The target is a YCII-related domain-containing protein from Demequina, possibly just one domain of it.

Target sequence: MSLYAIHYTYDERADERAALRPEHLAHFRALADAGKVPAIGRYGDDLHPGALIIVDVDSLDEATAIVTEDPYVRAGLVPEHGIREWPAFGAWPGRDFPA

Starting minibinder: SKEEEAKRLTRKLRKSLKELKELMEEFKGNPNATTEEEDEFLKEESPVVTIIIEALRELKEVNEELYKEFKKEAKSLFSEFDKLFI

In silico complex, binder last:
Amino acid sequence: MSLYAIHYTYDERADERAALRPEHLAHFRALADAGKVPAIGRYGDDLHPGALIIVDVDSLDEATAIVTEDPYVRAGLVPEHGIREWPAFGAWPGRDFPA
Amino acid sequence: SKEEEAKRLTRKLRKSLKELKELMEEFKGNPNATTEEEDEFLKEESPVVTIIIEALRELKEVNEELYKEFKKEAKSLFSEFDKLFI
């Protein structure tokens, strides 16, 4: 079990993302319900639209499957992504440090 | 006729863009939305987005000037809305 940091880059196709957003969010909701997404968020700046998705999974292959099964990725709406193992410790801001 | 079709598409776009803007404002106004409230919002949003995209595609075929006008408005709204989600 390890954490992986997934970085998405988005382009100007916000209309196409809006059309698939329910399926995209359902994908990550199901993973979060399974305990596999401890954190997920949209980058807050306007220059490089994208998302950071932290996954807690058994392997890089599993993290890769999460990306390839994402409806946004299946539709070609993520021009670039990256996956890096991120064996981190600590609490999330405003969230408890693990006991 | 193209004129009648453009009038129909314009009414549809005005209604749908207004509805999407209202949905967005309502969602922003509930920063502590529960999972169920978020799911309900997405279920309401999805068909409105589809209507806008399809109506714009059809409008382009019958009145390109009106298409460009509504496309600009829609693009601005979609871009603002996009920032609220992952």
């Amino acid at each position: 079990m390890s954490l992986y940091a997934i970085h998405y880059t988005y382009d100007e196709r916000a209309d196409e993302r809006a059309a698939l957003r329910p399926e995209h969010l359902a994908h990550f909701r199901a993973l979060a319900d399974a305990g596999k997404v401890p954190a997920i968020g949209r980058y807050g700046d306007d220059l490089h639209p994208g998302a950071l998705i932290i996954v807690d999974v058994d392997s890089l292959d599993e993290a890769t499957a999460i990306v390839t099964e994402d409806p946004y990725v299946r539709a070609g709406l993520v021009p670039e992504h990256g996956i890096r193992e991120w064996p981190a410790f600590g609490a999330w801001p405003g969230r408890d440090f693990p006991a | 006729s193209k004129e009648e079709e453009a009038k129909r598409l314009t009414r549809k776009l005005r209604k749908s863009l207004k509805e999407l803007k209202e949905l967005m404002e309502e969602f922003k106004g509930n920063p502590n939305a529960t999972t169920e409230e978020e799911d309900e919002f997405l279920k309401e949003e999805s068909p409105v987005v589809t209507i806008i995209i399809e109506a714009l595609r059809e409008l382009k075929e019958v009145n390109e000037e009106l298409y460009k006008e509504f496309k600009k408005e829609a693009k601005s709204l979609f871009s603002e809305f996009d920032k609220l989600f992952i």

Plausible as they may look, the structures and binding effects that follow are all predictions, and none has been measured.

We begin with p.Thr35Trp/p.Ile86Pro in the binder, and computed binding goes up. Thr35, in the second helix, rests only against the target's Arg29, whereas tryptophan also reaches Leu25, Phe28 and Ile40, a greasy patch that suits a broad ring. At the end of the chain, proline keeps isoleucine's backbone hydrogen bond to the target's His24 and its contacts with Leu25, Ile40 and Gly41, but lets go of Phe28. The binder's Glu38 also loses its salt bridge to Arg29. Better coverage of the patch may explain the gain, though we cannot divide the credit. Both mutations enter the baseline, our best design so far.

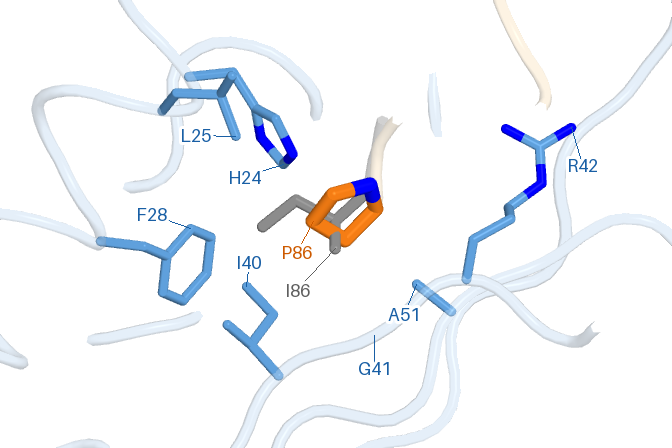
Here is p.Ile86Pro, old side chain gray and new one orange, with target residues including His24, Leu25, Phe28 and Ile40 in blue. Here and below, any dashes link polar atoms that lie close in one sampled model; some don't hold up in repeat predictions, and the text doesn't count them.

Next is p.Lys68Arg, in the binder's third helix. Computed binding holds about level. Neither side chain has a lasting contact with the target, and the charge is the same, so we keep the baseline as it is.

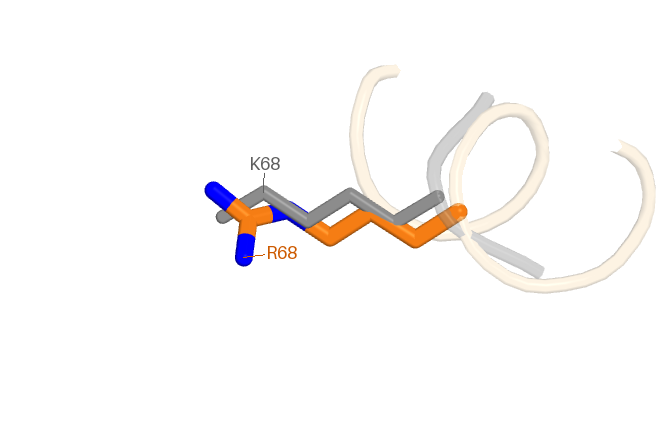
This is p.Lys68Arg, with no target residue near enough to be drawn.

With p.Val49Phe/p.Lys83Asn, the variant comes out behind in the prediction. Phenylalanine, in the second helix, sits against the target's Ala18 just as valine does, while the binder's Phe78 loses its hold on Ala14 and Ala18. Perhaps the new ring crowds it. In the third helix, Asn83 trades lysine's salt bridge with the target's Asp46 for a hydrogen bond to Arg42. Either change could be costly, and we keep neither.

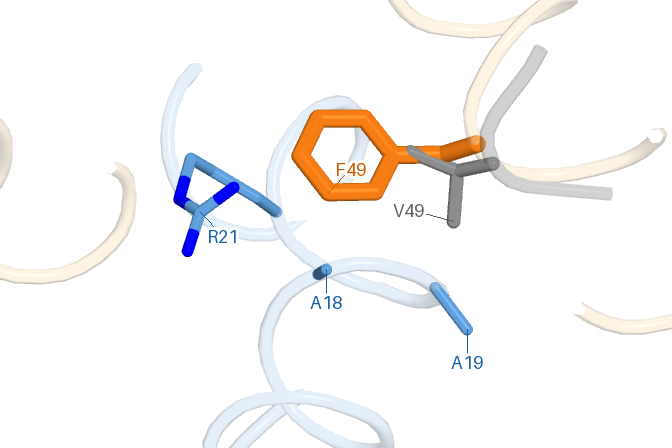
We see p.Val49Phe beside the target's Ala18, Ala19 and Arg21.

Now take p.Ala33Pro/p.Asp82Gly/p.Pro86Ala. Computed binding goes down sharply, and the binder can no longer be placed reliably. Ala33 is a loop residue with no regular partner, but look at Asp82, in the third helix. In the baseline it forms salt bridges with the target's Arg17, Arg21 and Arg42, hydrogen-bonds to the backbone of Arg42 and lies against Ala14. Glycine has no charge to offer that cluster, and alanine at 86 has less surface than proline. I suspect the aspartate most, but this variant cannot single it out.

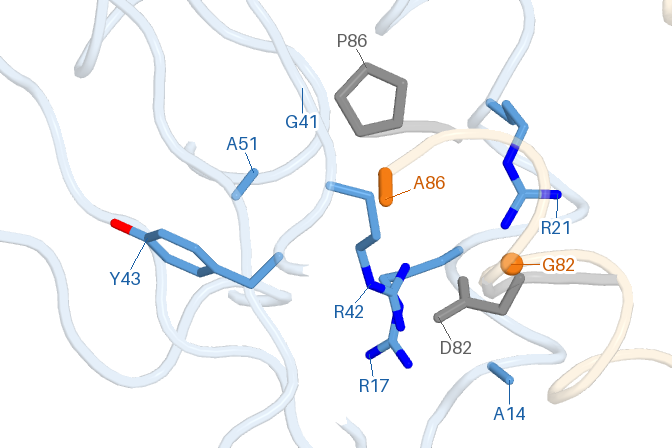
Laid onto the baseline's pose, p.Asp82Gly and p.Pro86Ala appear near target residues including Arg17, Arg21, Gly41 and Arg42.

What about p.Pro86Glu on its own? It comes out far behind in the prediction, with no dependable binding geometry. Proline lies against the target's Leu25, Ile40 and Gly41, and a charged side chain would probably pay heavily for shedding water there. Proline stays.

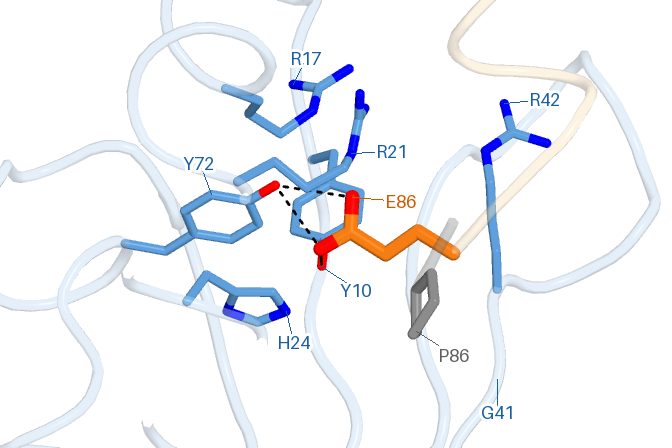
This view shows p.Pro86Glu with the target's Tyr10, Arg17, Arg21, His24, Arg42 and Tyr72.

For p.Arg11Gln/p.Asp82Glu, computed binding goes down steeply and the placement is again uncertain. The binder's Arg11, in the first helix, has no stable contact to lose. Glutamate at 82 keeps the charge but carries it one carbon farther out. The likely lesson is that the target's arginines need the right reach as well as the right charge, although an indirect effect of Gln11 remains possible.

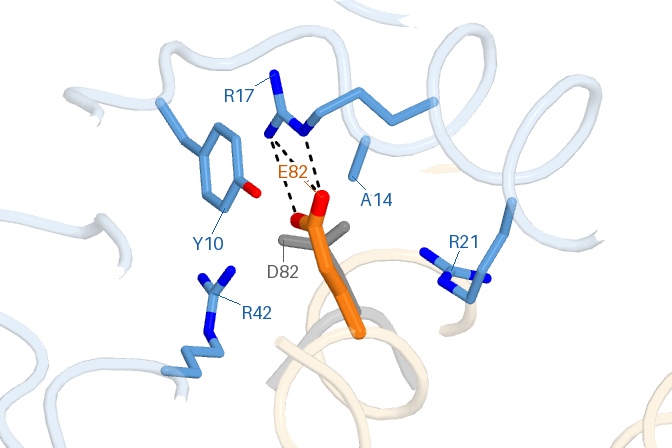
Here p.Asp82Glu is drawn with the target's Tyr10, Ala14, Arg17, Arg21 and Arg42.

The pair p.Thr34His/p.Asp82Leu finishes a long way behind in the prediction, without a trustworthy complex to inspect. The binder's Thr34 sits in a loop and does not regularly meet the target. Leucine branches much as aspartate does, but it cannot form salt bridges, so it would presumably leave the target's arginines without their partner.

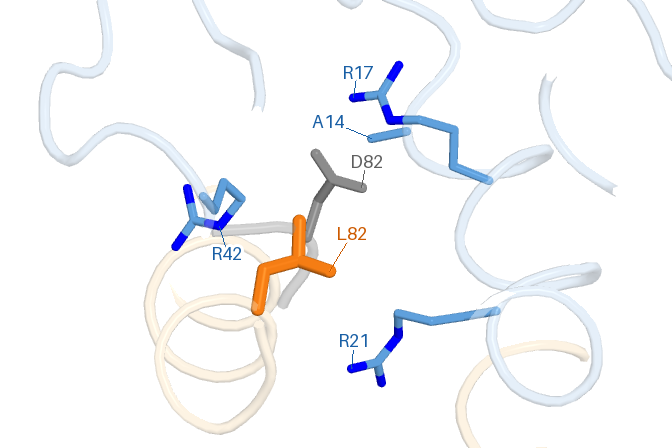
We are looking at p.Asp82Leu among the target's Ala14, Arg17, Arg21 and Arg42.

Moving to the second helix, we have p.Glu45Lys, and computed binding goes down. Glu45 forms a salt bridge with the target's Arg21 in the starting design, but only grazes it in this baseline. Lysine finds no lasting partner, and a new contact between the binder's Phe81 and the target's Ala18 does not make up the difference. A positive charge near this arginine-rich surface is probably unwelcome, so glutamate remains.

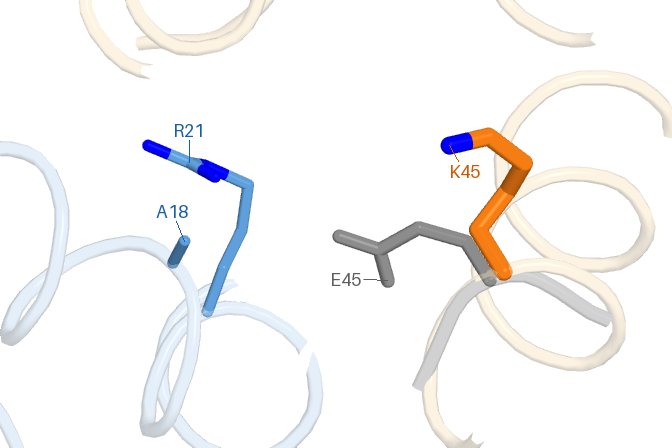
This is p.Glu45Lys next to the target's Ala18 and Arg21.

The variant p.Lys75Tyr/p.Phe78Ser changes the third helix, and comes out far behind in the prediction. Tyr75 gains a hydrogen bond to the backbone of the target's Glu12, which lysine merely brushes. But Phe78 covers the target's Ala14, Asp15 and Ala18, while serine hardly reaches Ala14 and Asp15 and misses Ala18. The binder's Leu42 also slips off the target's Leu25. Alanines leave a helix face open for a large ring to lie on, so losing that ring is the likelier cause. We take neither mutation.

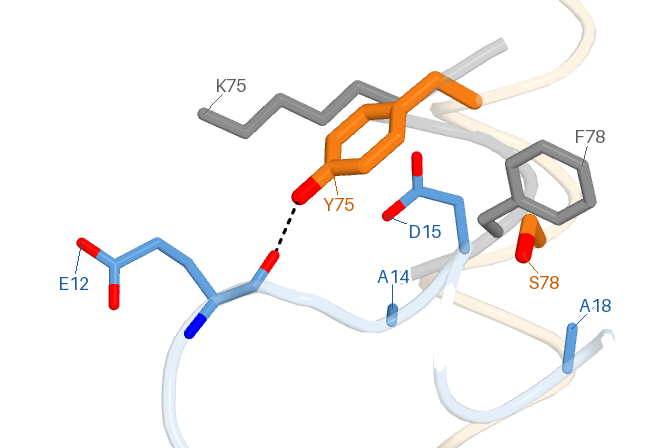
Both p.Lys75Tyr and p.Phe78Ser are shown, with the target's Glu12, Ala14, Asp15 and Ala18.

Consider p.Glu45Met/p.Asp82Glu. Computed binding goes down by a wide margin, and no convincing arrangement emerges. Methionine removes a charge that only skims the target's Arg21, while glutamate again lengthens the side chain facing the arginine cluster. Seeing the same collapse with a different companion mutation strengthens the case against Glu82.

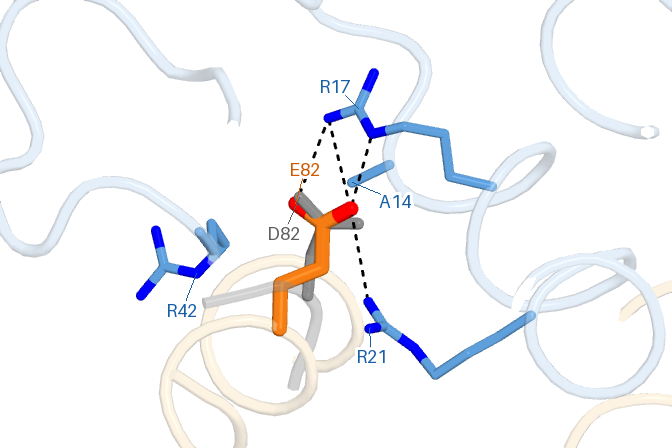
In this view, p.Asp82Glu sits with the target's Ala14, Arg17, Arg21 and Arg42.

With p.Ala33Pro/p.Phe78Ile/p.Asp82Glu, we land far behind in the prediction, and the binder's position is unresolved. Isoleucine would replace the flat ring over the target's Ala14 and Ala18 with a smaller, branched group, and proline would stiffen a loop. Since Glu82 is present too, we learn little about either. The baseline stands.

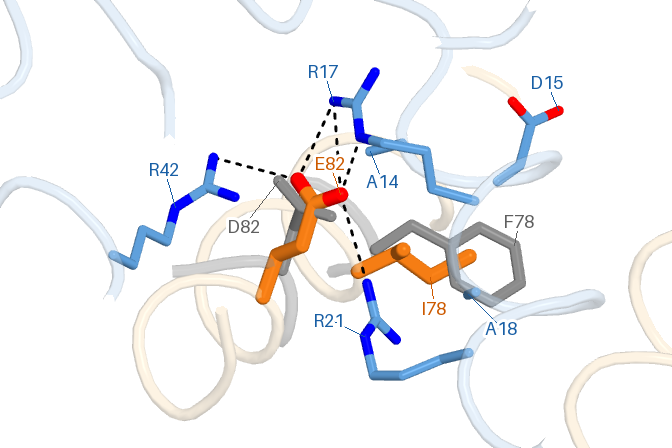
Here are p.Phe78Ile and p.Asp82Glu with target residues including Ala14, Ala18, Arg17, Arg21 and Arg42.

Then comes p.Glu38Asp/p.Ile53Leu/p.Pro86Leu, for which computed binding goes down. In the second helix, Asp38 gives up a faint contact with the target's Leu25, and Leu53 brushes Asp15 and Ala19 just as isoleucine does. Leu86 still meets the target's Leu25, Ile40 and Gly41, but its backbone hydrogen bond goes to Tyr72 instead of His24, and the binder's Phe85 comes away from Leu25. So the site can hold another nonpolar residue, apparently at the price of rearranging the tail. None of these mutations is kept.

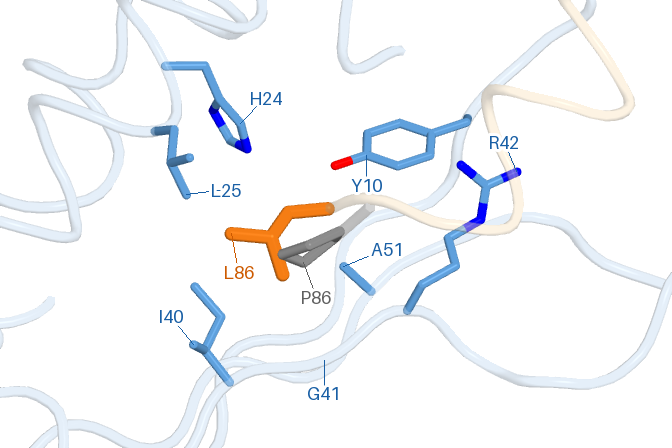
We see p.Pro86Leu with target residues including His24, Leu25, Ile40 and Gly41.

Our next variant, p.Asp39Met/p.Leu42Tyr, comes out behind in the prediction. Both positions are in the second helix. Asp39, salt-bridged to the target's Arg29 at the start, only grazes it in this baseline, and methionine does no more. The binder's Leu42 nestles against the target's Arg21 and Leu25, but tyrosine retains only Leu25, and the binder's Phe85 loses its own contact there. The ring may be too bulky for this shared space, and we leave both mutations aside.

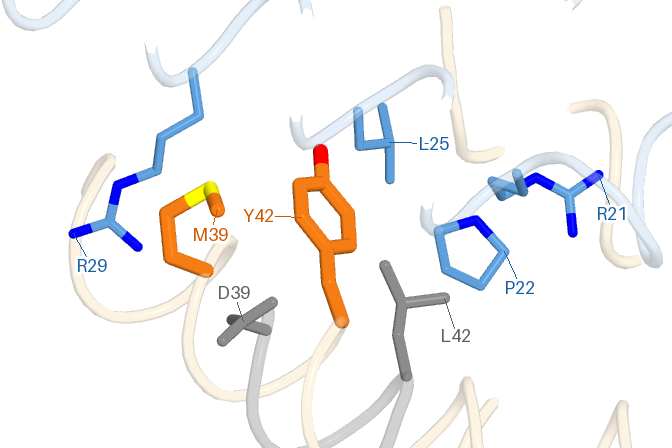
This shows p.Asp39Met and p.Leu42Tyr with the target's Arg21, Pro22, Leu25 and Arg29.

Now p.Asp39Glu, alone. Computed binding goes up. Where aspartate scarcely reaches the target's Arg29, glutamate lies along it and forms a salt bridge, and the binder's Ile53 also settles against the target's Ala19. Notice that this is the same substitution we saw at 82. There, aspartate already reaches its partners, while here the extra carbon seems to close a gap. Glu39 joins the baseline.

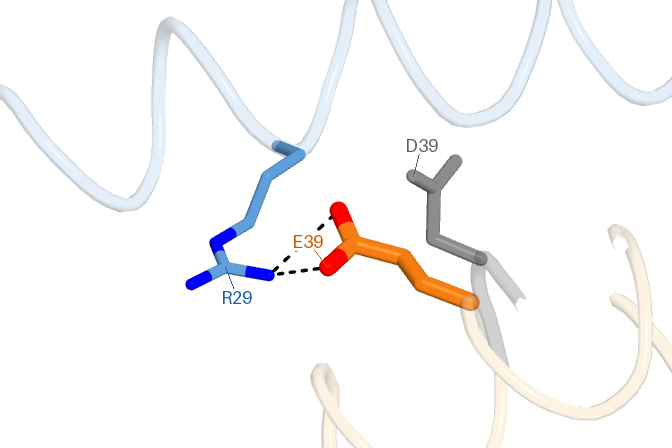
Here p.Asp39Glu is drawn with the target's Arg29.

Back in the third helix, p.Lys75Met comes out ahead in the prediction. Lysine makes only glancing contact with the target's Glu12, whereas methionine rests against Asp15. The binder's Lys71 now forms a salt bridge with that same aspartate, although Ile53 loses its contact with Ala19. Plausibly, a flexible neutral chain supplies the close fit and leaves the charge pairing to Lys71. We carry Met75 forward.

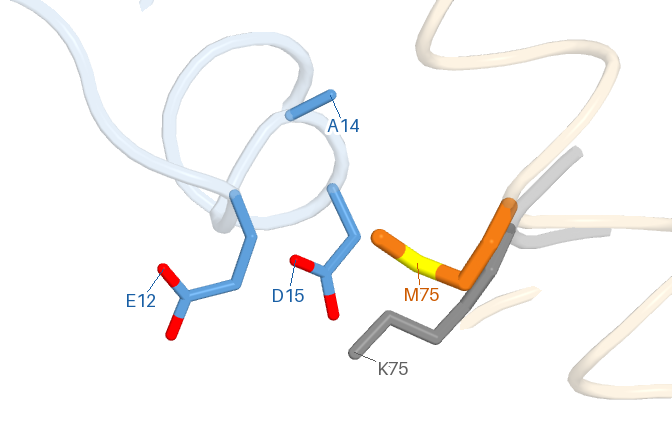
This is p.Lys75Met beside the target's Glu12, Ala14 and Asp15.

With p.Glu39Asp/p.Pro86Asn, computed binding goes down a long way. Shortening residue 39 breaks its contact with the target's Arg29. Asn86 still touches the target's Ile40 and Gly41, but loses Leu25 and the hydrogen bond to His24. Elsewhere in the binder, Trp35 leaves the target's Phe28 and Phe85 loses its backbone hydrogen bond to Arg42, though Phe81 picks up Ala18. Undoing the gain at 39 probably explains part of the drop, and a polar amide on a greasy patch may explain the rest. The baseline is unchanged.

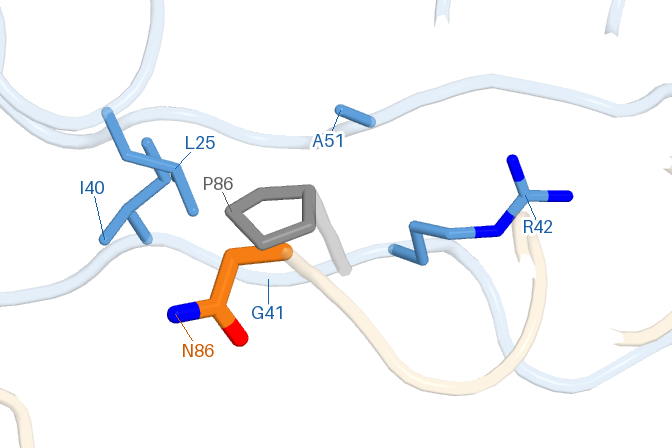
We see p.Pro86Asn with the target's Leu25, Ile40, Gly41, Arg42 and Ala51.

The combination p.Glu38Lys/p.Glu45Asp/p.Phe81Ile comes out ahead in the prediction. Lys38 brushes the target's Leu25, as glutamate does. Asp45 stays negative but gives up slight contacts with the target's Ala18 and Arg21. Ile81, in the third helix, skims Arg21 much as phenylalanine does. The binder's Phe85 even loses its backbone hydrogen bond to the target's Arg42. These contacts do not explain the gain, and we cannot assign it to any one mutation. All three are kept.

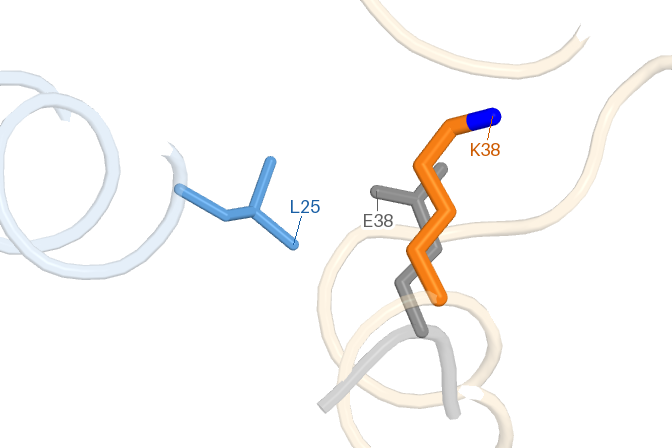
Here is p.Glu38Lys near the target's Leu25.

That gives us the best design overall, far ahead of the start in predicted binding and with a confidently modelled interface. It carries p.Thr35Trp/p.Glu38Lys/p.Asp39Glu/p.Glu45Asp/p.Lys75Met/p.Phe81Ile/p.Ile86Pro.

Final sequence: SKEEEAKRLTRKLRKSLKELKELMEEFKGNPNATWEEKEEFLKEDSPVVTIIIEALRELKEVNEELYKEFKKEAMSLFSEIDKLFP

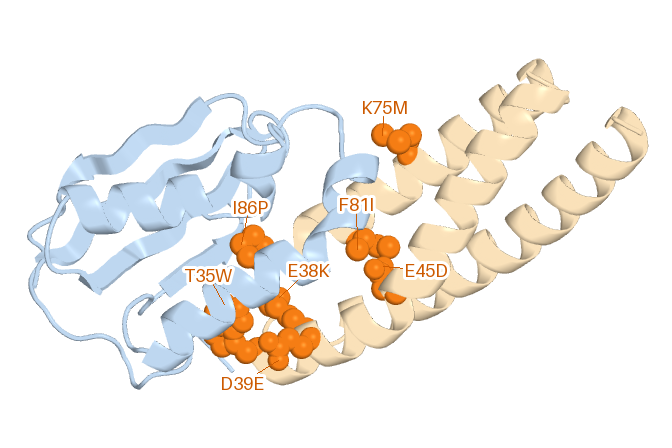
The whole final complex is shown, target pale blue and binder pale orange, with side chains that differ from the start as orange spheres.

So what does this target want from a binder? The predictions favor a short acidic side chain, Asp82, facing the target's Arg17, Arg21 and Arg42. Every variant that replaces it falls far behind, even with glutamate, though each carries other mutations too. The target's Arg29 is better served by the longer Glu39, while the binder's Lys71 and Lys83 pair with the target's Asp15 and Asp46.

Around these charges, the predictions favor well-fitted nonpolar side chains. The binder's Trp35 spreads over the target's Leu25, Phe28, Arg29, Ala32 and Ile40, and Pro86 sits compactly against Leu25, Ile40 and Gly41 with its backbone bonded to His24. The binder's Leu42 and Phe85 share the target's Arg21 and Leu25, and Phe78, flanked by Val49 and Met75, covers the helix face formed by the target's Ala14, Asp15 and Ala18.

As for what to avoid in the binder, the clearest computed warnings are glutamate at 86, lysine at 45 and aspartate in place of glutamate at 39. With less certainty, because the mutations come in groups, the predictions also argue against asparagine at 86, shrinking Phe78, giving up Lys83, and placing aromatic rings at 42 or 49.